Researcher: The target is a bacterial TfoX N-terminal domain-containing protein: MKKWKPAPREAVAAFEAAISGLAGAEPRKMFGYSCVFAKGNMFAGLHEAGMVLRLPDEERAEFLGLKGSGQFEPMPGRVMREYVVVPKVLLNAPEKLRAWVEKSLAYVSSLPTKPKKGPSGSKRSKSAKK

The starting design is a 64-residue minibinder: NEEYEYEYRFEYKLLDDNGKPIIVFIFETDTDDLDIVKDQIVEAFYDQFGIDVTRSQLELVKEV

The predicted pose of the binder on its target:
């Protein structure tokens, strides 16, 4: 039985650098993985496979031409069509990676605000709690 | 800069349509009302993965 593992350290470092100072990015953490949203839509994040990006069709086709890239499949049989896994060559190229992240943000910012999925439990902020 | 810490950590299985485990994961939350926790997990799968899971696909393993 597969248990989701922490994201690789190299991907964590590259993700943090790539989103640093990025206007419009709303950080969240779910399932222990850091990710960023714009208008309720995720455009980049971490998973056990590494760093992932959401890209439109044309940019995604270009990205998948990079050696070591791939489609994001967070669980067996569930491929997330618009998402790609960042290859090691880009994890080691922070300026190029930042440019791709900016493309993902621009794409997601052009989409309608994501509809909320039905009722969700209320969560109170506990900013001072340790 | 202050890091927020959730009050509870639960380990869950996600099951397929036949009841077989697909994955095991940790979910952090500020409630121990398990009905609310399941709703939060369903929302998180939708928000992060675009996946429509049902409450019946979620099996609590333990509090961590």
């Amino acid at each position: 039985m597969k248990k989701w593992k922490p994201a690789p350290r190299e991907a964590v470092a590259a993700f943090e650098a790539a989103i640093s100072g990025l206007a419009g990015a709303e950080p969240r953490k779910m399932f222990g993985y850091s990710c960023v949203f714009a208008k309720g839509n995720m455009f980049a994040g971490l998973h056990e496979a590494g760093m992932v990006l959401r890209l439109p069709d044309e940019e995604r086709a270009e990205f998948l031409g990079l050696k070591g890239s791939g489609q994001f499949e967070p669980m067996p049989g569930r491929v997330m069509r618009e998402y790609v896994v960042v290859p090691k060559v880009l994890l080691n190229a922070p300026e190029k990676l930042r440019a791709w992240v900016e493309k993902s943000l621009a794409y997601v910012s052009s989409l309608p605000t994501k509809p909320k999925k039905g009722p969700s439990g209320s969560k109170r902020s506990k900013s001072a709690k340790k | 800069n202050e890091e927020y810490e959730y009050e509870y950590r639960f380990e869950y299985k996600l099951l397929d349509d036949n009841g077989k485990p697909i994955i095991v994961f940790i979910f952090e939350t500020d409630t121990d009302d398990l009905d609310i926790v399941k709703d939060q997990i369903v929302e998180a799968f939708y928000d992060q993965f675009g996946i429509d899971v049902t409450r019946s696909q979620l099996e609590l393993v333990k509090e961590v």

How does it sit?

Modeller: The structures and outcomes here all come from prediction, with no binding measured. The binder's second strand lies along the target's N-terminus, where binder Val24 forms backbone hydrogen bonds with target Lys2 and Trp4. Binder Phe25, Phe45 and Phe49 gather around target Trp4 and Phe31. Salt bridges join binder Glu11, Asp47 and Asp52 to target Lys3, Arg28 and Lys117, respectively. Each round is compared with the template, the best design so far.

Researcher: What does V24M, in the second strand, do?

Modeller: It ranks higher and becomes the template. Like valine, methionine lies against target Met1 and Lys3 and keeps the backbone bonds. The pose shifts, bringing binder Gln48 to target Cys35, but the contacts don't clearly explain the gain.

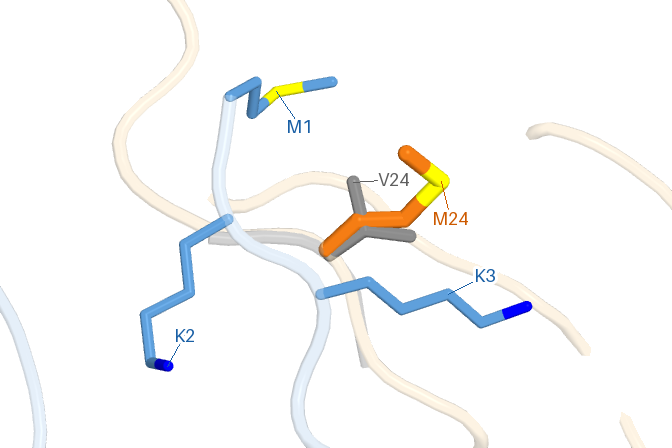
V24M beside target Met1, Lys2 and Lys3, with the old side chain gray, the new one orange and target residues blue. Each close-up shows one of several predicted models, with close polar atoms joined by dashes; the description keeps to bonds found in a majority of the models.

Researcher: And Y4F, E5D, L14Y and E28F together?

Modeller: Computed binding goes down sharply, and the binder can't be placed reliably. Binder Tyr4 and Glu5 had no stable contacts, while Leu14 only grazed target Met75, and Glu28 target Lys29 and Gly32. The loss can't be assigned to one swap.

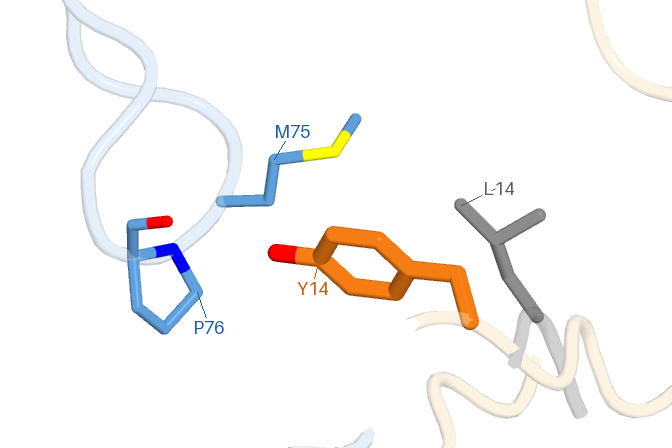
L14Y laid onto the template's pose, near target Met75 and Pro76.

Researcher: What about I23Y, in the second strand?

Modeller: It is predicted to bind far more weakly. The isoleucine rested against target Trp4; tyrosine also reaches Lys2 and Met75. But the binder shifts, losing its Met24 backbone bond to target Trp4 and its Glu11 bridge to target Lys3. The bulky ring probably disturbs the strand pairing.

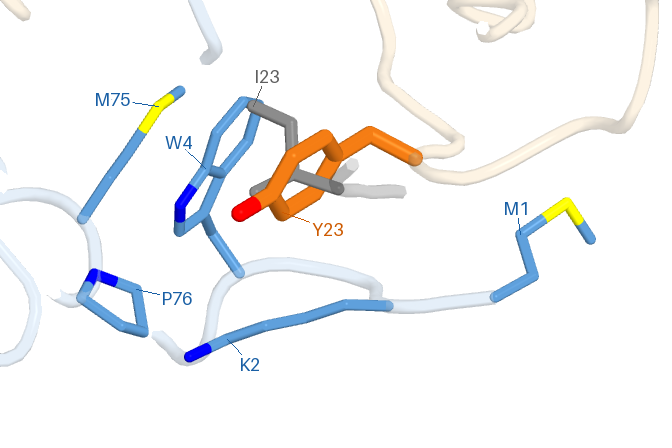
I23Y with target Lys2, Trp4 and Met75.

Researcher: How do Y4F, K13E, F45H and D47S fare?

Modeller: They rank far lower, with no dependable pose. Binder Lys13 touched target Met1, Phe45 met target Trp4, Phe31 and Met75, and Asp47 paired with target Arg28. Histidine is more polar than phenylalanine, and serine can't form a salt bridge, so either could contribute.

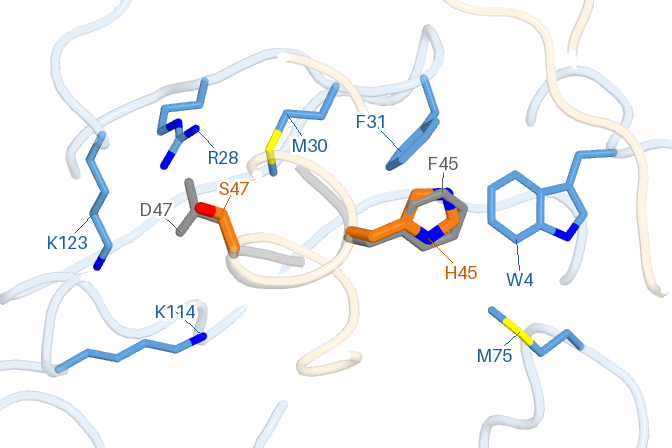
D47S and F45H laid onto the template's pose, near target Trp4, Arg28 and Phe31.

Researcher: What happens with Q48M, in the helix?

Modeller: Computed binding goes up, and this swap joins V24M in the template. Glutamine touched target Met30, Cys35 and Met42; methionine keeps those and adds Phe31 and Tyr33. A flexible, nonpolar side chain probably suits these sulfur-containing and aromatic neighbours better than an amide. Elsewhere, binder Glu28 gains a salt bridge to target Lys29.

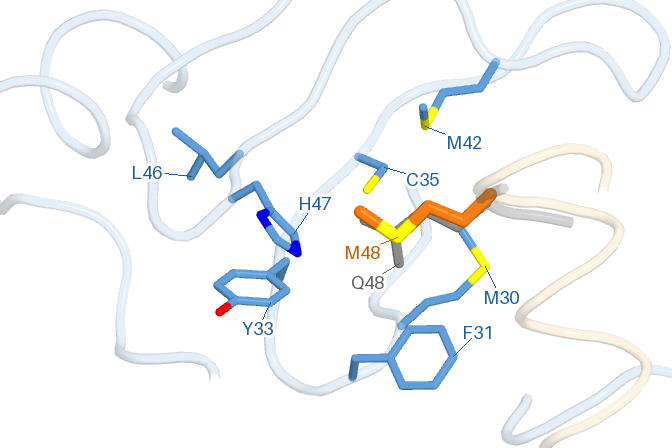
Q48M among target Met30, Phe31, Tyr33, Cys35 and Met42.

Researcher: And E11N with L14V, in the first strand?

Modeller: The pair ranks lower. Neutral asparagine gives up the bridge to target Lys3, and the shorter valine loses a faint contact with target Met75. The binder moves, and its Met24 backbone bond to target Trp4 goes. I suspect the lost charge, though it isn't isolated.

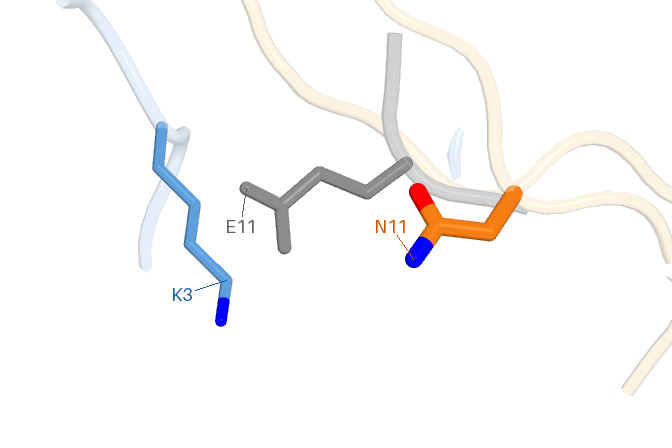
E11N beside target Lys3.

Researcher: What comes of L14S, M24F, E28V and Y46V?

Modeller: Predicted binding is much weaker, and no clear pose emerges. The swaps alter binder Met24 in the paired strand, remove the Glu28 charge that met target Lys29, and shrink Tyr46 and Leu14, which lay by target Lys114 and Met75. Their effects can't be separated.

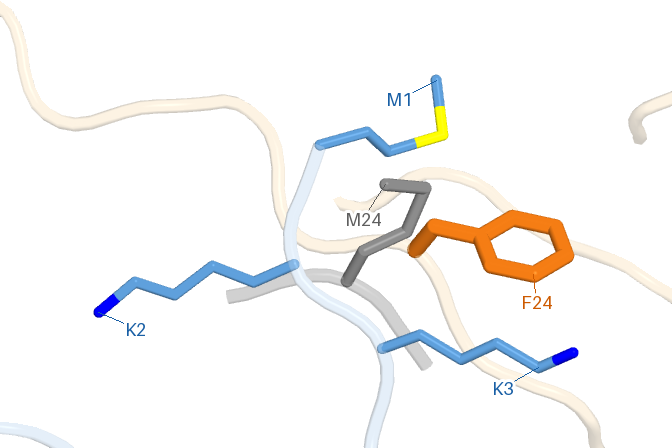
M24F with target Met1, Lys2 and Lys3.

Researcher: What does F45M do in the helix?

Modeller: Computed binding goes down. Methionine still touches target Trp4 and Phe31 but lacks the ring's contact with Met75. The pose shifts, breaking the bridges to target Lys3 and Arg28 and the backbone bond to Trp4. In this template, the ring may help hold the binder in place.

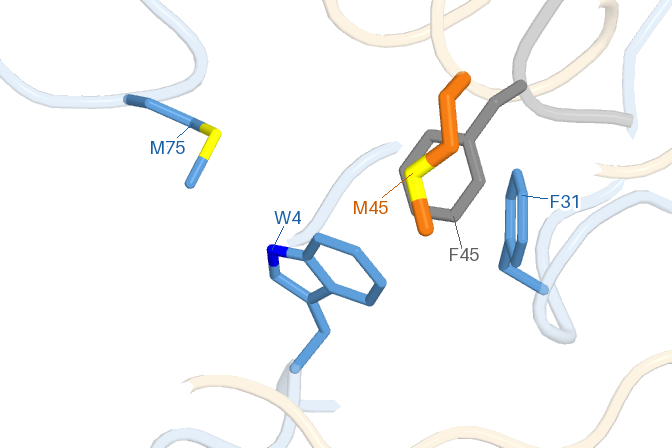
F45M against target Trp4, Phe31 and Met75.

Researcher: And I23Y, now that the template carries Q48M?

Modeller: It ranks lower here too. Isoleucine touched target Trp4 and Met75, and tyrosine adds Lys2, but the backbone bond to Trp4 and the bridge to Lys3 again disappear. An extra side-chain contact seems poor compensation for disturbed pairing.

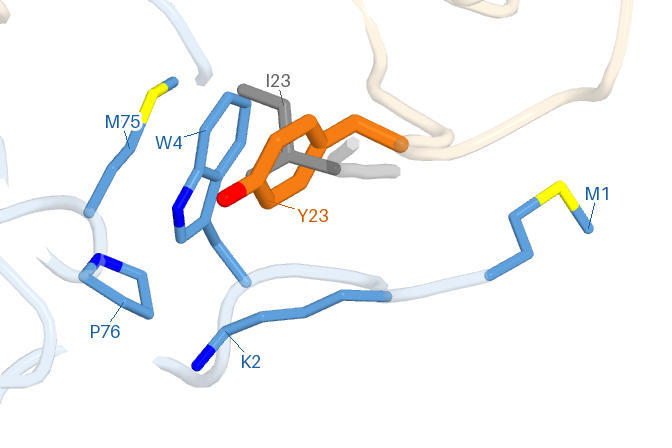
I23Y near target Lys2, Trp4 and Met75.

Researcher: How about M24K with E43Q?

Modeller: That design is predicted to bind much more weakly. Binder Lys24 keeps only the contact with target Met1, losing the backbone bonds to Lys2 and Trp4. Binder Gln43 meets target Lys117, which the glutamate only brushed. A positive charge beside target Lys2 and Lys3 is plausibly repelled, although both swaps may matter.

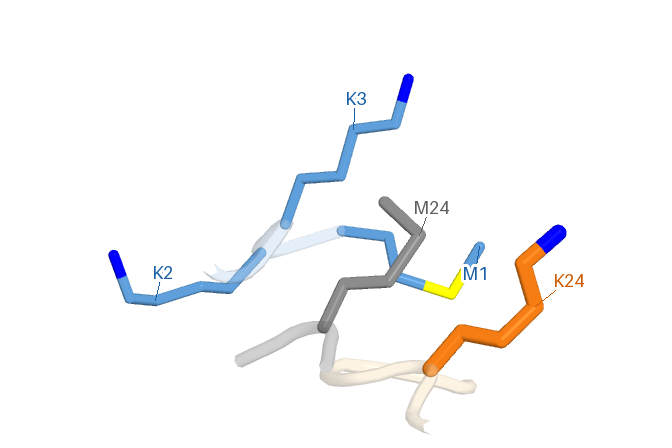
M24K beside target Met1, Lys2 and Lys3.

Researcher: And the opposite charge, M24E?

Modeller: It ranks lower. Glutamate keeps target Met1 and the backbone bond to Lys2, but loses Lys3 and the bond to Trp4. Binder Glu11 also loses its bridge. Despite the nearby lysines, this position seems to prefer an uncharged side chain.

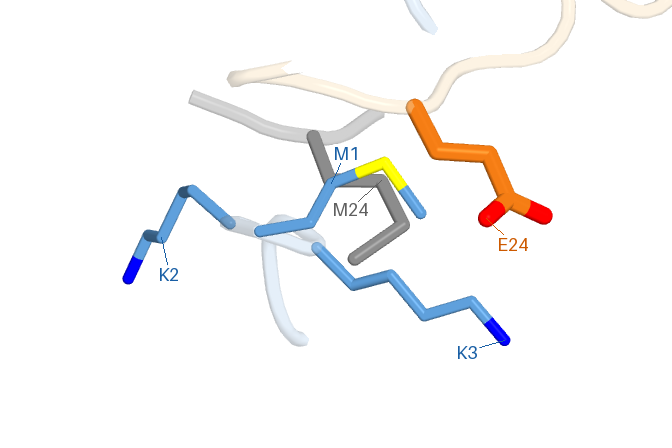
M24E beside target Met1, Lys2 and Lys3.

Researcher: What do E3A and K13I give?

Modeller: The design is predicted to bind more tightly, so both enter the template. Binder Glu3 only skimmed target Ser127, and alanine makes no lasting contact. In the first strand, Ile13 touches target Met1 as lysine did. Isoleucine favors strands and may suit that nonpolar partner better, but neither swap is tested alone.

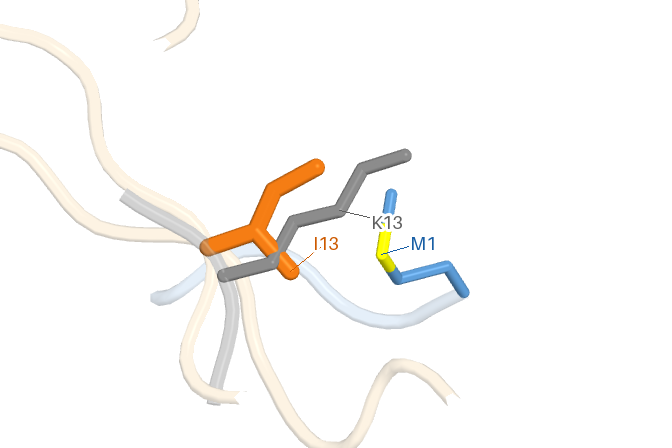
K13I next to target Met1.

Researcher: What about Y4F, Y6F, F45M and G50D?

Modeller: Computed binding goes up, and all four are carried forward. In a binder loop, Phe4 now lies along target Pro27, Arg28 and Lys29, where tyrosine had no stable contact, and Phe6 firms up a faint contact with Lys29. Binder Asp50 bridges to target Lys114, which glycine only grazed. Binder Met45 again keeps target Trp4 and Phe31 without Met75. Since F45M alone ranked lower in an earlier template, the other swaps may offset it, or its effect may depend on context.

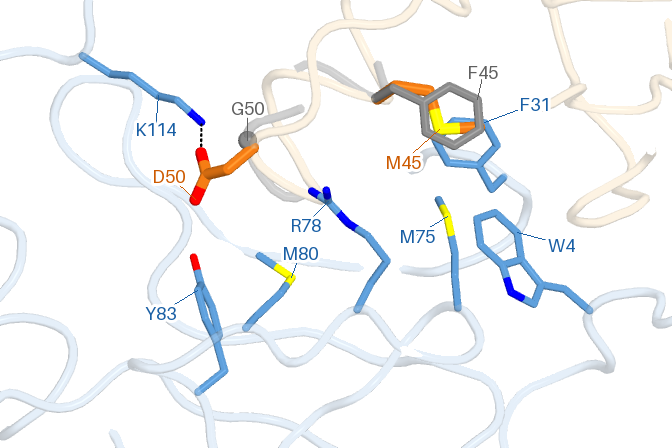
F45M and G50D with target Trp4, Phe31, Met75, Arg78 and Lys114.

Researcher: And M45R at that helix position?

Modeller: It ranks far lower. Arginine keeps target Phe31 but loses Trp4, while binder Glu11 and Ile23 both let go of target Lys3. A charge is probably costly in this hydrophobic cluster.

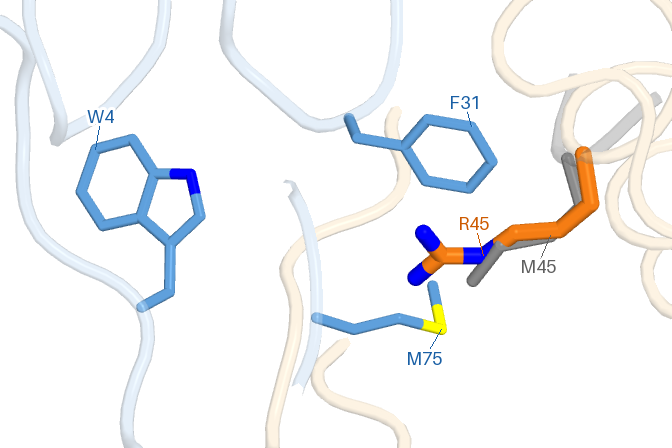
M45R with target Trp4, Phe31 and Met75.

Researcher: How do M45Q, D47P, F49W and R55E turn out?

Modeller: Computed binding goes down steeply, leaving no trustworthy pose. Glutamine brings polarity toward target Trp4 and Phe31. Proline removes the charge that met target Arg28 and may distort the helix. Tryptophan could crowd the pocket binder Phe49 filled, lined by target Trp4, Phe31, His47, Phe72, Pro74 and Met80. Binder Arg55 had no regular partner. No single cause can be picked out.

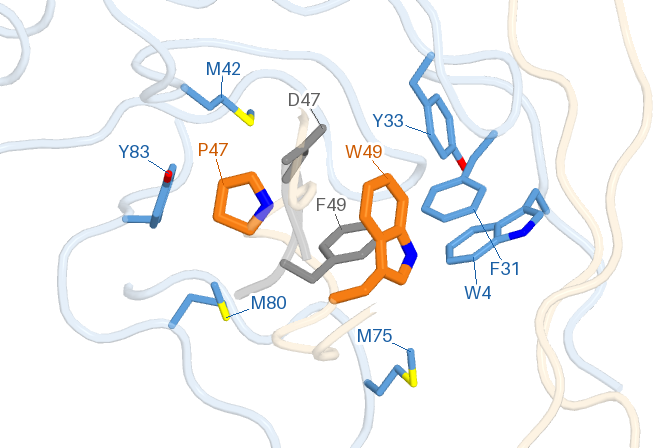
F49W and D47P near target Trp4, Phe31, Tyr33 and Met80.

Researcher: What about I51L and V53I, in the loop after the helix?

Modeller: The ranking is about level, so the template stays. Leucine touches target Met75 and Arg78 just as isoleucine did, and binder Ile53 newly brushes target Lys117. The backbone at binder Phe49 and Asp50 gains hydrogen bonds to target Arg78, without evident benefit.

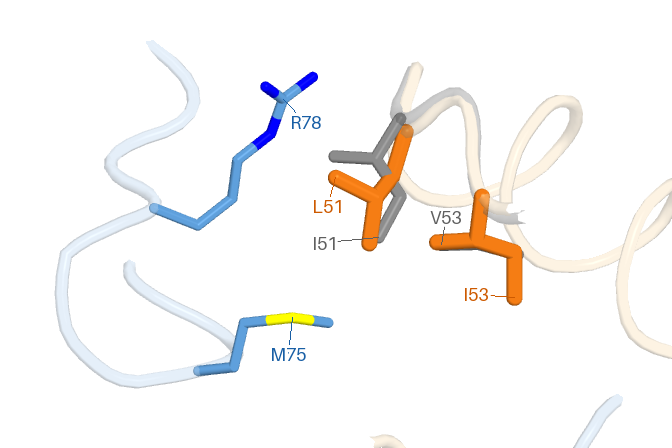
I51L and V53I with target Met75 and Arg78.

Researcher: And M24A with I51L?

Modeller: Computed binding is essentially unchanged, and neither is kept. Alanine loses target Met1 but retains Lys3 and the backbone bonds to Lys2 and Trp4; binder Leu51 behaves as before. In this template, the pairing seems to matter more than side-chain length.

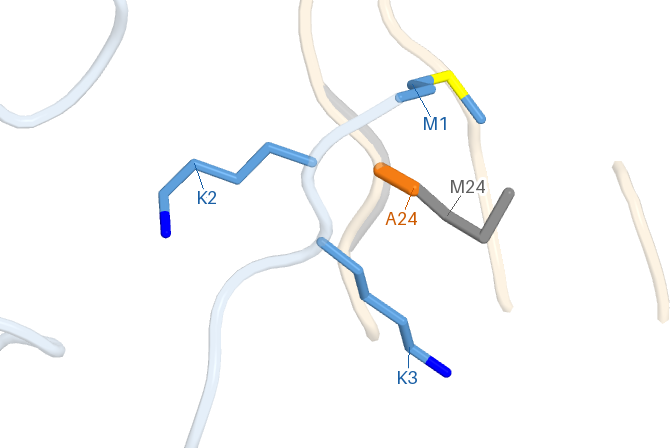
M24A beside target Met1, Lys2 and Lys3.

Researcher: What does D39E with I51L do?

Modeller: It ranks about the same and isn't adopted. In the helix, glutamate just reaches target Pro119, where aspartate had no stable contact. Binder Leu51 again keeps target Met75 and Arg78.

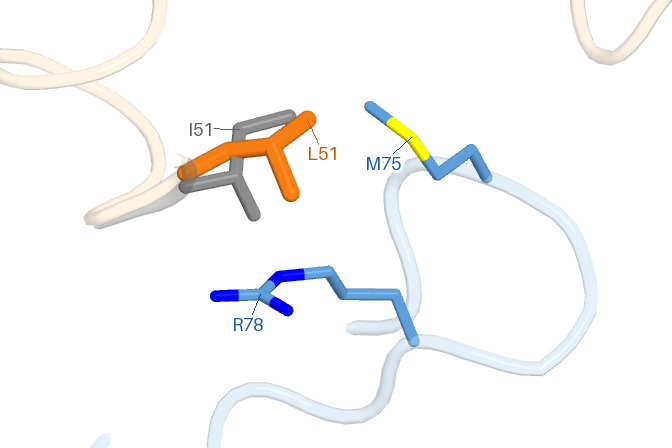
I51L against target Met75 and Arg78.

Researcher: And I23V?

Modeller: Predicted binding hardly changes, so the template stands. Valine keeps target Trp4 but drops Lys2 and Lys3, suggesting that a compact, branched side chain against Trp4 is enough.

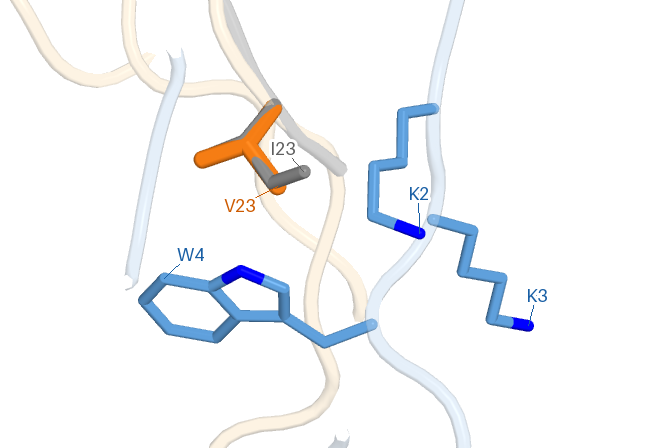
I23V with target Lys2, Lys3 and Trp4.

Researcher: Which design is best overall?

Modeller: The one carrying E3A, Y4F, Y6F, K13I, V24M, F45M, Q48M and G50D. It ranks far higher than the start, and its interface is predicted with confidence.

Its sequence is: NEAFEFEYRFEYILLDDNGKPIIMFIFETDTDDLDIVKDQIVEAMYDMFDIDVTRSQLELVKEV

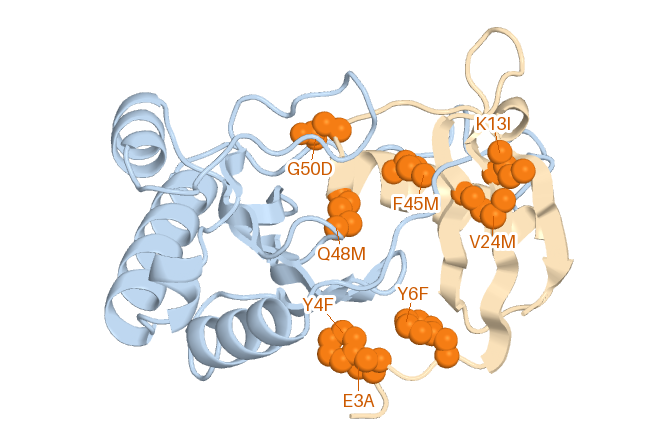
The final complex, with the target pale blue, the binder pale orange and side chains that differ from the start as orange spheres.

Researcher: What does this target want from a binder?

Modeller: The predictions favor a strand paired with target Lys2 and Trp4, with a compact, branched side chain at binder position 23 and a nonpolar one, such as methionine, at 24. They also favor hydrophobic cover for target Trp4, Met30, Phe31 and Tyr33, supplied by binder Phe25, phenylalanine or methionine at 45, Met48 and Phe49.

Around that core, the best design sets binder Glu11, Glu28, Asp47, Asp50 and Asp52 against target Lys3, Lys29, Arg28, Lys114 and Lys117, respectively. It also has binder Ile13 by target Met1, and Phe4 and Phe6 by target Lys29, though none of these is tested alone. The predictions argue against tyrosine at binder position 23, charge at 24 or 45, and added contacts that come at the expense of the strand pairing.